# Substitutions in a minibinder directed at a nuclease

Target nuclease sequence: MSTELESLAERLLHDRVSAAGGLCPKLAPVDAGIPDRLVIWEGRVYLVELKRPGGRVRPIQVAWHNRARQAGVEVVLLSGTVEVATWLDDLGVPPLPPRRRGGGRVRRLCD

Starting binder sequence: MSEEFRRARREMEELERRVYRRANPEIYAELLKATVEYYRNLLRYLAEGDEKKALAATRRHYAFLKRIRRRQ

This is the structural model for those sequences.
């Protein structure tokens, strides 16, 4: 599994939320187990942990997330760009504008 | 977790939502910095099992949000 794939997921999350007028700051990597980012969208705050592609879910991480959820914190665990896009679709965050890099028929349909 | 803490969290979240929906560029940086600091502290205190510190941090953030709201 490649760190490049995890970086693409983080970039998609940040860029799509930011382009839509939301906020996606880093929480900073001070303590282990803290989710990588916040997403602030329509006045709601989500803690987002981005897993490495093919990463394992460990029982202790599940326990940490459950404890935070008992406190009413919205915690989301996402692996890869597909899960990020799906979650953002569910939130109602608009997709990024299509990029026109070469000849193709897809570009006009997104408008 | 105590009902007192959960209620404090809910009340803070309700105000947080209203503040963010009305926020303007003048206060975004201040608001975002405080929000990041609060959630980093909250998660740390929850991991340590220190509900008293988590509650205090939540009440402090709520007070901050009230001050921000008055400026809007």

Every structure and binding outcome described here came from computation rather than from experiment.

## F5L + V36H

When introduced into the starting binder, F5L + V36H was predicted to impair binding severely. In the binder's first helix, F5 had rested against target A71, but leucine found no stable partner. In the second helix, V36 had contacted target P25 and L27, whereas the larger, more polar histidine retained only P25. Binder E16 and Y20 also lost their packing, suggesting a disturbance beyond the substituted sites. The starting sequence remained the working design.

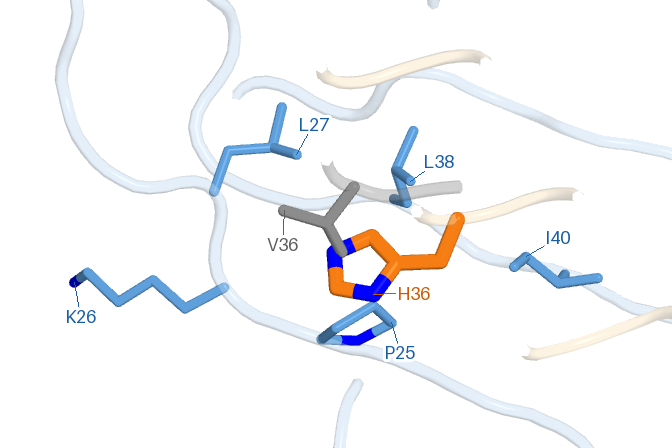
V36H near target P25, K26 and L27, with the old side chain in gray, the new one in orange and target residues in blue. Dashes in these pictures mark polar contacts in a single prediction; the text follows the consensus of the predictions, so the two can differ.

## F5M + E13M + E16D

The F5M + E13M + E16D mutant was expected to lose much of its affinity. All three positions lay in the first helix, where F5 had met target A71, E13 had grazed target G72 and V73, and E16 had lain against target V45. The mutant could not be placed reliably on the target, so the loss could not be traced to any one substitution.

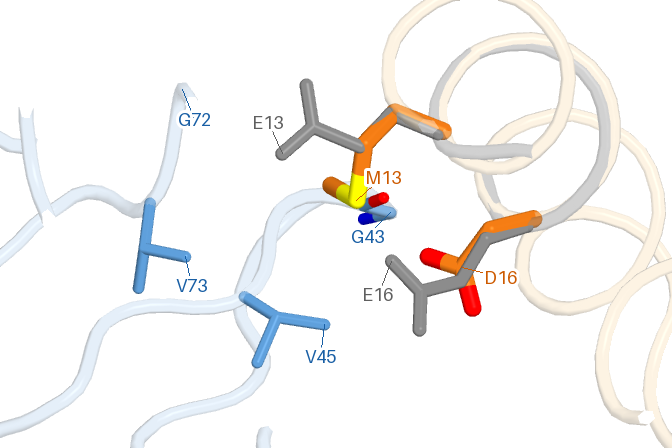
E16D and E13M near target G43, V45, G72 and V73, with the mutant superimposed on the earlier design's pose.

## Y20F

For Y20F, the computed call was no difference. In the first helix, the tyrosine had contacted target L23 and I40. Phenylalanine, which lacks the hydroxyl, retained I40 but not L23, and binder V36 lost target L27. The hydroxyl therefore appeared dispensable beside these hydrophobic residues, although the substitution was not kept.

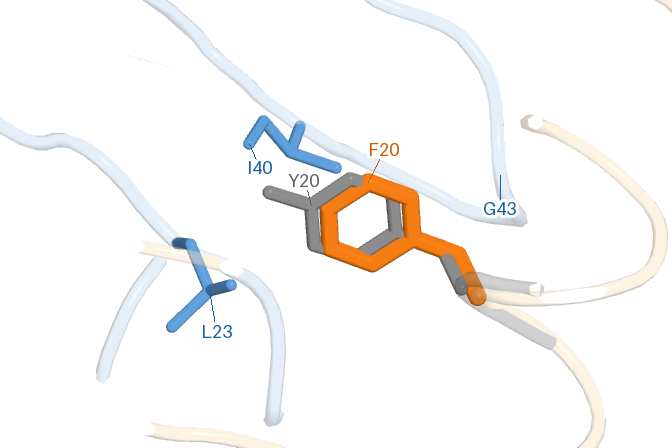
Y20F beside target L23, I40 and G43.

## Y38F + Y39L

The Y38F + Y39L mutant behaved in the model as a badly compromised binder. In the second helix, Y38 had made no lasting contact, while Y39 had covered target L38, V45 and L47, a hydrophobic patch on the strands. No dependable binding arrangement emerged. Removal of the ring at 39 was the more obvious suspect, but the pair did not isolate it.

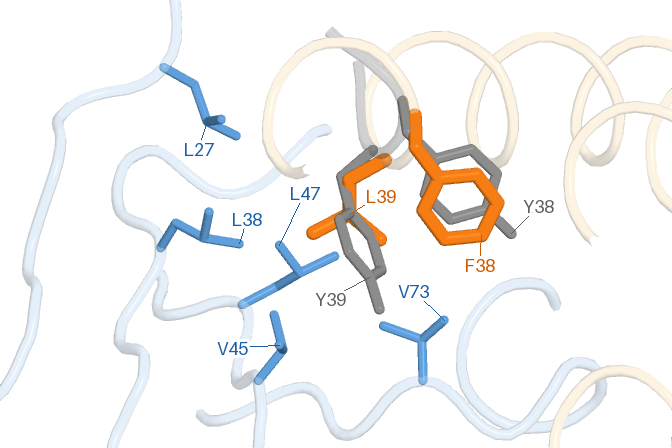
Y39L and Y38F with target L27, L38, V45, L47 and V73.

## E16D

For E16D alone, the predicted verdict was strongly unfavorable. Glutamate had reached target V45, whereas aspartate, shorter by one methylene, only brushed target G43. The binder shifted, and its Y20, V36 and A47 lost contact with target L23, L27 and W64, respectively. Since the charge was unchanged, side-chain length probably mattered: aspartate offers less aliphatic surface and holds its carboxylate closer to the helix.

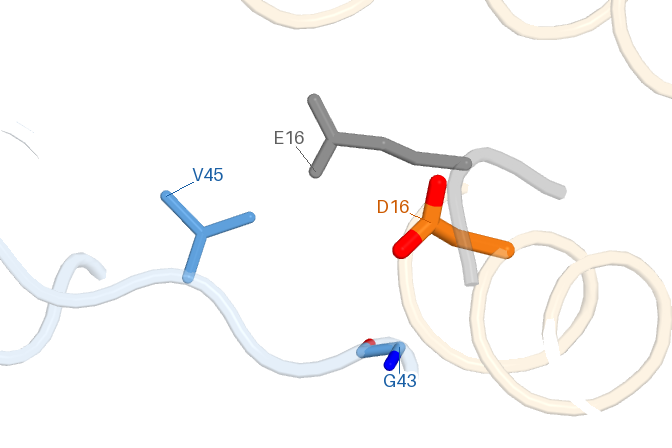
E16D next to target G43 and V45.

## Y39L

Under Y39L, the predicted affinity fell. Leucine retained target L38 but failed to reach V45 and L47. Binder Y28 and L43 picked up target L23 and A68, while binder M1, E16 and Y20 each lost packing. Hydrophobicity alone thus seemed insufficient at 39, where an aromatic ring could span more of the patch. The decline was smaller than with Y38F + Y39L, a difference the contacts did not explain.

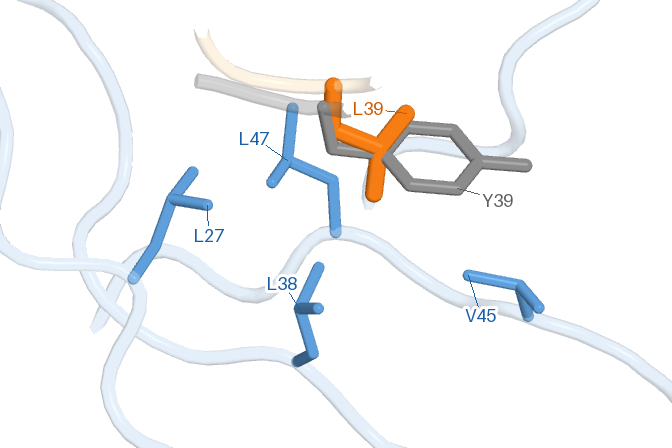
Y39L facing target L27, L38, V45 and L47.

## M1E + V36Y + R44N

Introducing M1E + V36Y + R44N was predicted to weaken binding sharply. The binder's terminal M1 had lain along R67, Q70 and A71 of a target helix, V36 had met target P25 and L27, and binder R44 had had no regular partner. The mutant's position on the target was unresolved. Added charge at 1 or added bulk at 36 could each have been responsible.

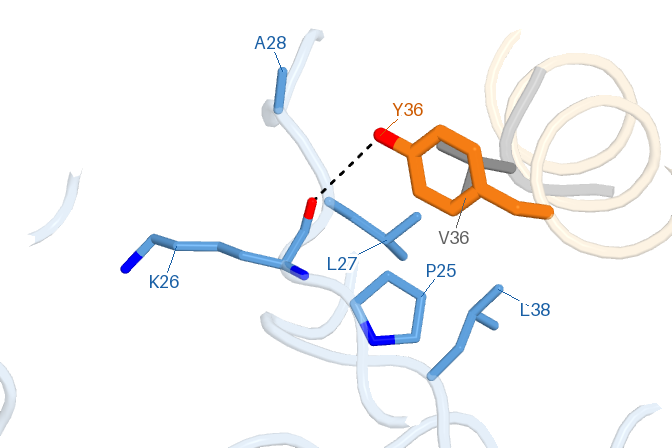
V36Y alongside target P25, K26, L27, A28 and L38.

## R40N + L46K

The R40N + L46K mutant was expected to lose affinity. In the second helix, R40 had rested on target L27 and hydrogen-bonded to its backbone, while L46 had contacted target A71 and bonded through its own backbone to target R67. The mutant bound in a different orientation, with N40 skimming target I40 and G43 to V45, and K46 skimming target L23. A shorter side chain at 40 or a positive charge near R67 may have disfavored the original arrangement.

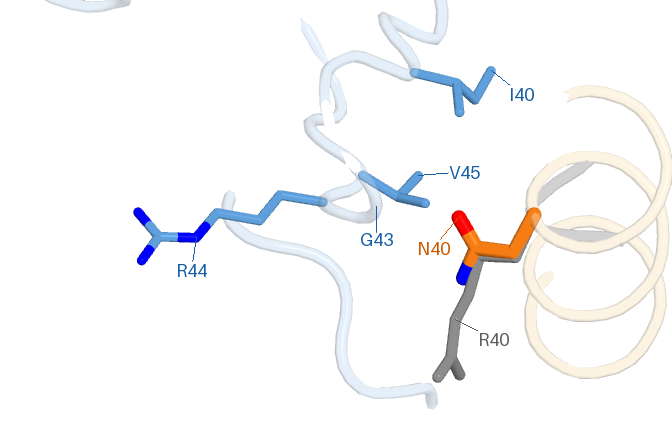
R40N with target I40, G43, R44 and V45, the old binder being superimposed on the new pose.

## Y28F + V36I

For Y28F + V36I, the computed call was much worse. Y28, in the second helix, had not engaged the target consistently, whereas V36 had sat against the target loop carrying P25 and L27. No convincing complex was obtained. The extra carbon of isoleucine might have crowded that loop, but the contacts offered no clear explanation for so large a response to two conservative substitutions.

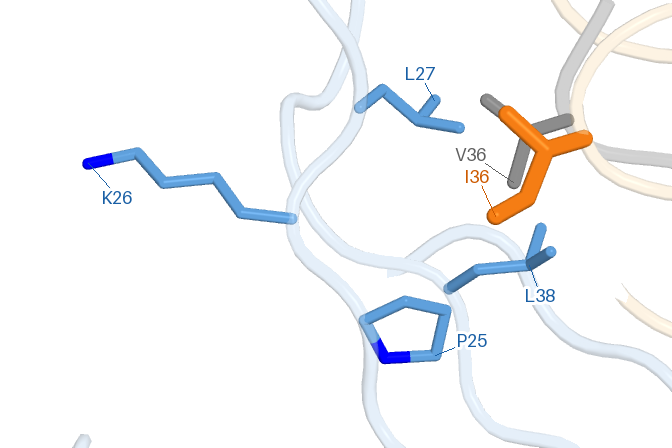
V36I beside target P25, K26, L27 and L38.

## R21L

The R21L mutant behaved in the model as an improved binder. In the first helix, arginine had only fleetingly approached target E42 and G43, whereas leucine settled against E42. A compact nonpolar side chain may have fitted this loop better than a long, flexible one, despite the nearby negative charge. The gain came even though binder E16 lost target V45 and binder A47 lost its backbone hydrogen bond to target R67. This mutant became the working design.

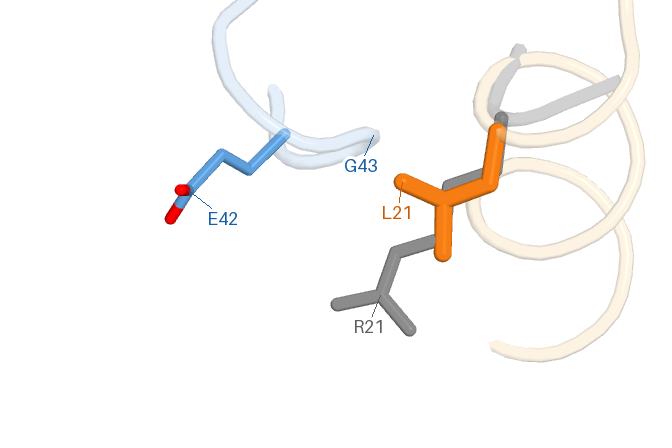
R21L at target E42 and G43.

## R40F + A47T

For R40F + A47T, the predicted verdict was neutral. Phenylalanine gave up arginine's packing and hydrogen bond at target L27 and leaned on target I34 instead. Further along the second helix, threonine preserved alanine's contact with target W64, added a hydrogen bond to it and restored the backbone bond to target R67. Binder L21 gained target G43, but binder L46 lost packing against target R67 and A71. Gains and losses apparently balanced, and neither substitution was retained.

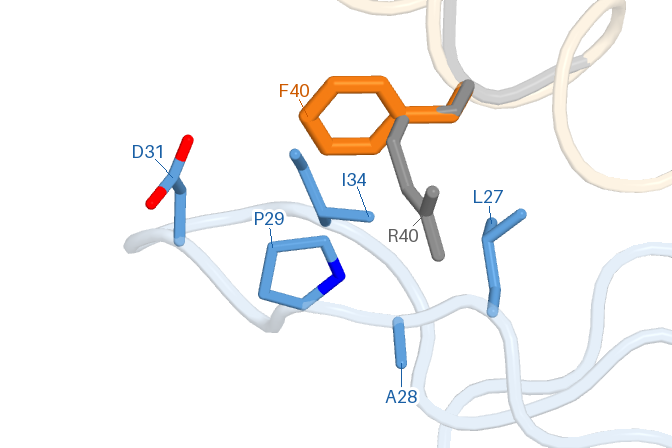
R40F near target L27, A28, P29, D31 and I34.

## V36P + R40N + L43V

Under V36P + R40N + L43V, the predicted affinity dropped steeply. These residues had lined one face of the second helix, with V36 on target P25 and L27, R40 on target L27, and L43 on target L47 and W64. The mutant had no trustworthy placement. Proline lacks the amide hydrogen needed within a helix and may have distorted this face, although its effect was not separated from the others.

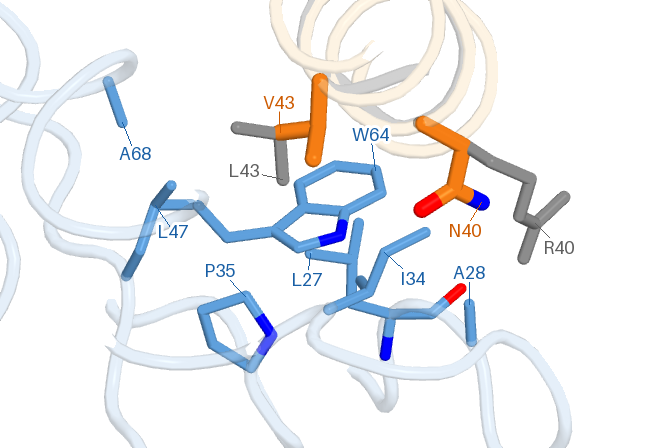
L43V and R40N among target L27, I34, P35, L47 and W64, with the mutant superimposed on the earlier design's pose.

## Y20F + Y28L + K33N

When introduced into the working design, Y20F + Y28L + K33N was predicted to improve binding. F20 maintained tyrosine's contacts with target L23 and I40, and L28 reached target L23, which Y28 had not steadily done. Position 33 had no consistent partner as lysine or asparagine. Binder E16 regained target V45, and L21 added target G43. Fuller hydrophobic cover around target L23 was a plausible cause, although no substitution could be credited individually. All three were carried forward.

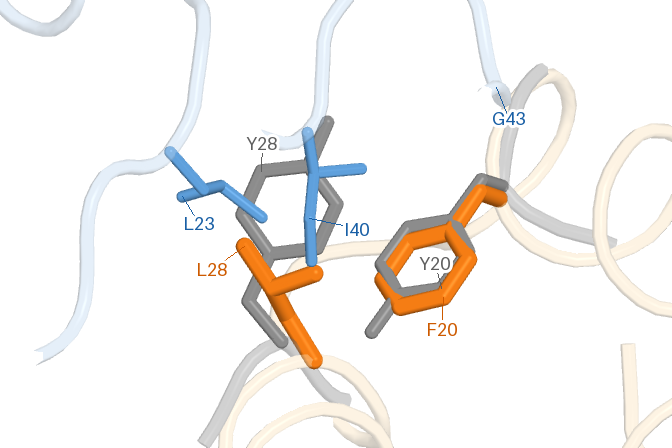
Y20F and Y28L around target L23, I40 and G43.

## L32G

The L32G mutant was expected to keep roughly the affinity of the working design. In the second helix, leucine had covered target L23 and P25, while glycine made only marginal contact with L23. Binder T35 and Y39 gained target I40 and V73, as binder M1, E16 and F20 lost contacts. This redistribution may have compensated for the missing side chain. The working design retained leucine.

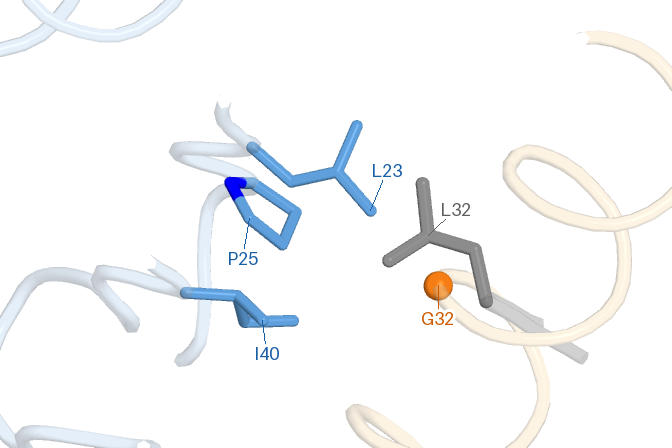
L32G opposite target L23, P25 and I40.

## L43A + R44K

For L43A + R44K, the computed call was better. Binder L43 had contacted target L47 and W64, whereas alanine lay against target I34 and W64 and formed a backbone hydrogen bond to W64. Binder Y39 regained target L47. Binder position 44 had no persistent contact before or after. The smaller residue at 43 may have let the helix sit closer to the target, though it was not tested alone. Both substitutions entered the working design.

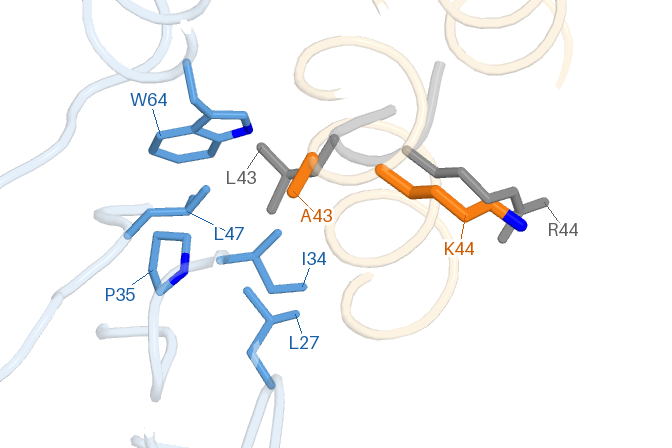
L43A and R44K near target L27, I34, P35, L47 and W64.

## F5I + R6E + L32Q

The F5I + R6E + L32Q mutant behaved in the model as a greatly weakened binder. I5 lost phenylalanine's contact with target A71, and E6 lost arginine's slight contact with target Q70. The binder adopted another orientation, in which Q32 left the site at target L23 and P25 to lie against target W64 and hydrogen-bond to target R67. Because position 32 had tolerated glycine, the first-helix substitutions seemed the likelier cause.

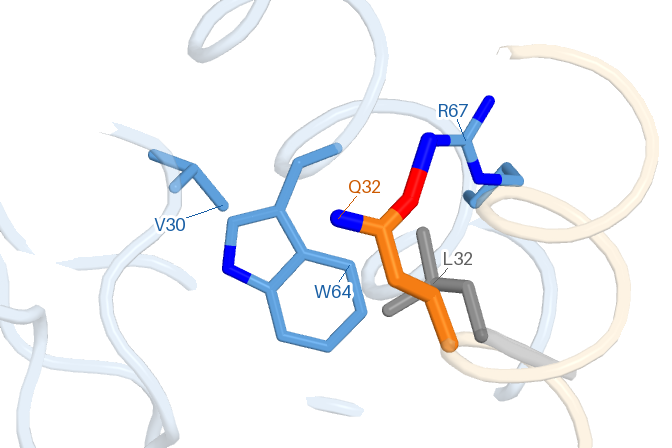
L32Q with target V30, W64 and R67, the old binder being superimposed on the new pose.

## E16Q + L32K

For E16Q + L32K, the predicted verdict was neutral. Glutamine only skirted target G43 and V45, where glutamate had rested on V45. Lysine preserved leucine's contacts with target L23 and P25, presumably through its aliphatic stem. Binder R9 gained a hydrogen bond to the backbone of target G72, F20 and L28 picked up target G43 and L23, and L21 lost G43. Set against E16D, this suggested that length mattered more than charge at 16. The pair was not adopted.

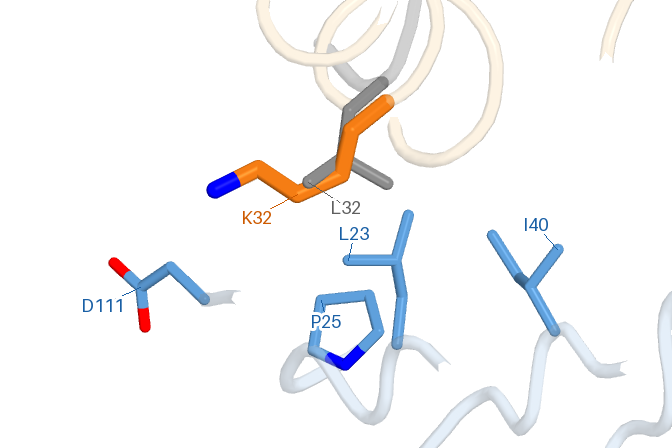
L32K near target L23, P25, I40 and D111.

## R9K + E16M + Y39K

Under R9K + E16M + Y39K, the predicted affinity declined drastically. R9 had hydrogen-bonded to the backbone of target A71, E16 had met target V45, and Y39 had spanned target L38, V45 and L47. The modelling did not settle on a credible complex. Placing a charge on the hydrophobic patch at 39 was probably costly, but the other two substitutions may have contributed.

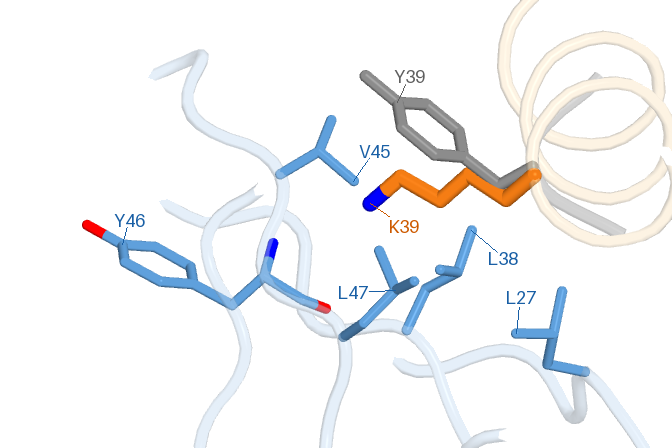
Y39K facing target L27, L38, V45, Y46 and L47, with the mutant superimposed on the earlier design's pose.

## The final design

The best design carried Y20F + R21L + Y28L + K33N + L43A + R44K. It was predicted to bind far better than the starting sequence, and its interface was modelled with confidence.

Final binder sequence: MSEEFRRARREMEELERRVFLRANPEILAELLNATVEYYRNLAKYLAEGDEKKALAATRRHYAFLKRIRRRQ

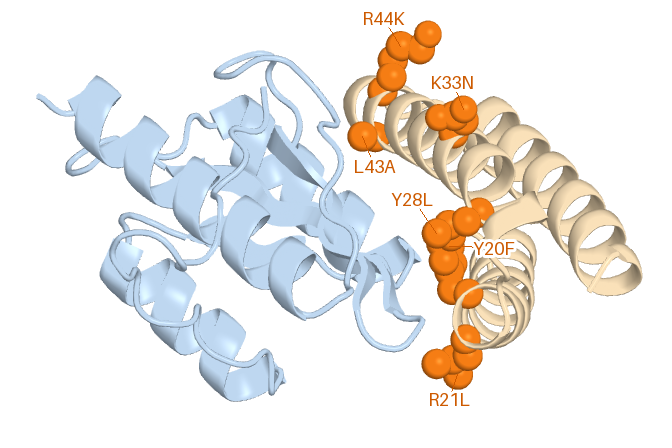
The final complex, with the target in pale blue, the binder in pale orange and side chains differing from the start as orange spheres.

## What the predictions favored against this target

The predictions favored a largely hydrophobic face built from two helices. The clearest single-substitution evidence supported tyrosine at binder position 39, spanning target L38, V45 and L47, leucine at 21 against the E42–G43 loop, and glutamate over aspartate at 16, beside V45. Either aromatic residue tested at 20 served against target I40. Alanine at 43, next to target I34 and W64, and leucine at 28 were favored only within combinations, and the contact of L28 with target L23 did not persist in the final model.

At the target helix, binder M1, F5 and L46 supplied nonpolar contacts around A71, R9 bonded to the A71 backbone, and the backbones of L46 and A47 bonded to R67. Binder R17 lay against target G43 and R44 despite the latter's like charge, and binder R40 bonded to the backbone of target L27. Position 32 was comparatively permissive.

The predictions argued against shortening residue 16 or removing the ring at 39. They also supported keeping F5 and V36 and avoiding asparagine at 40, since every mutant with such a change fared worse, although always in company with other substitutions.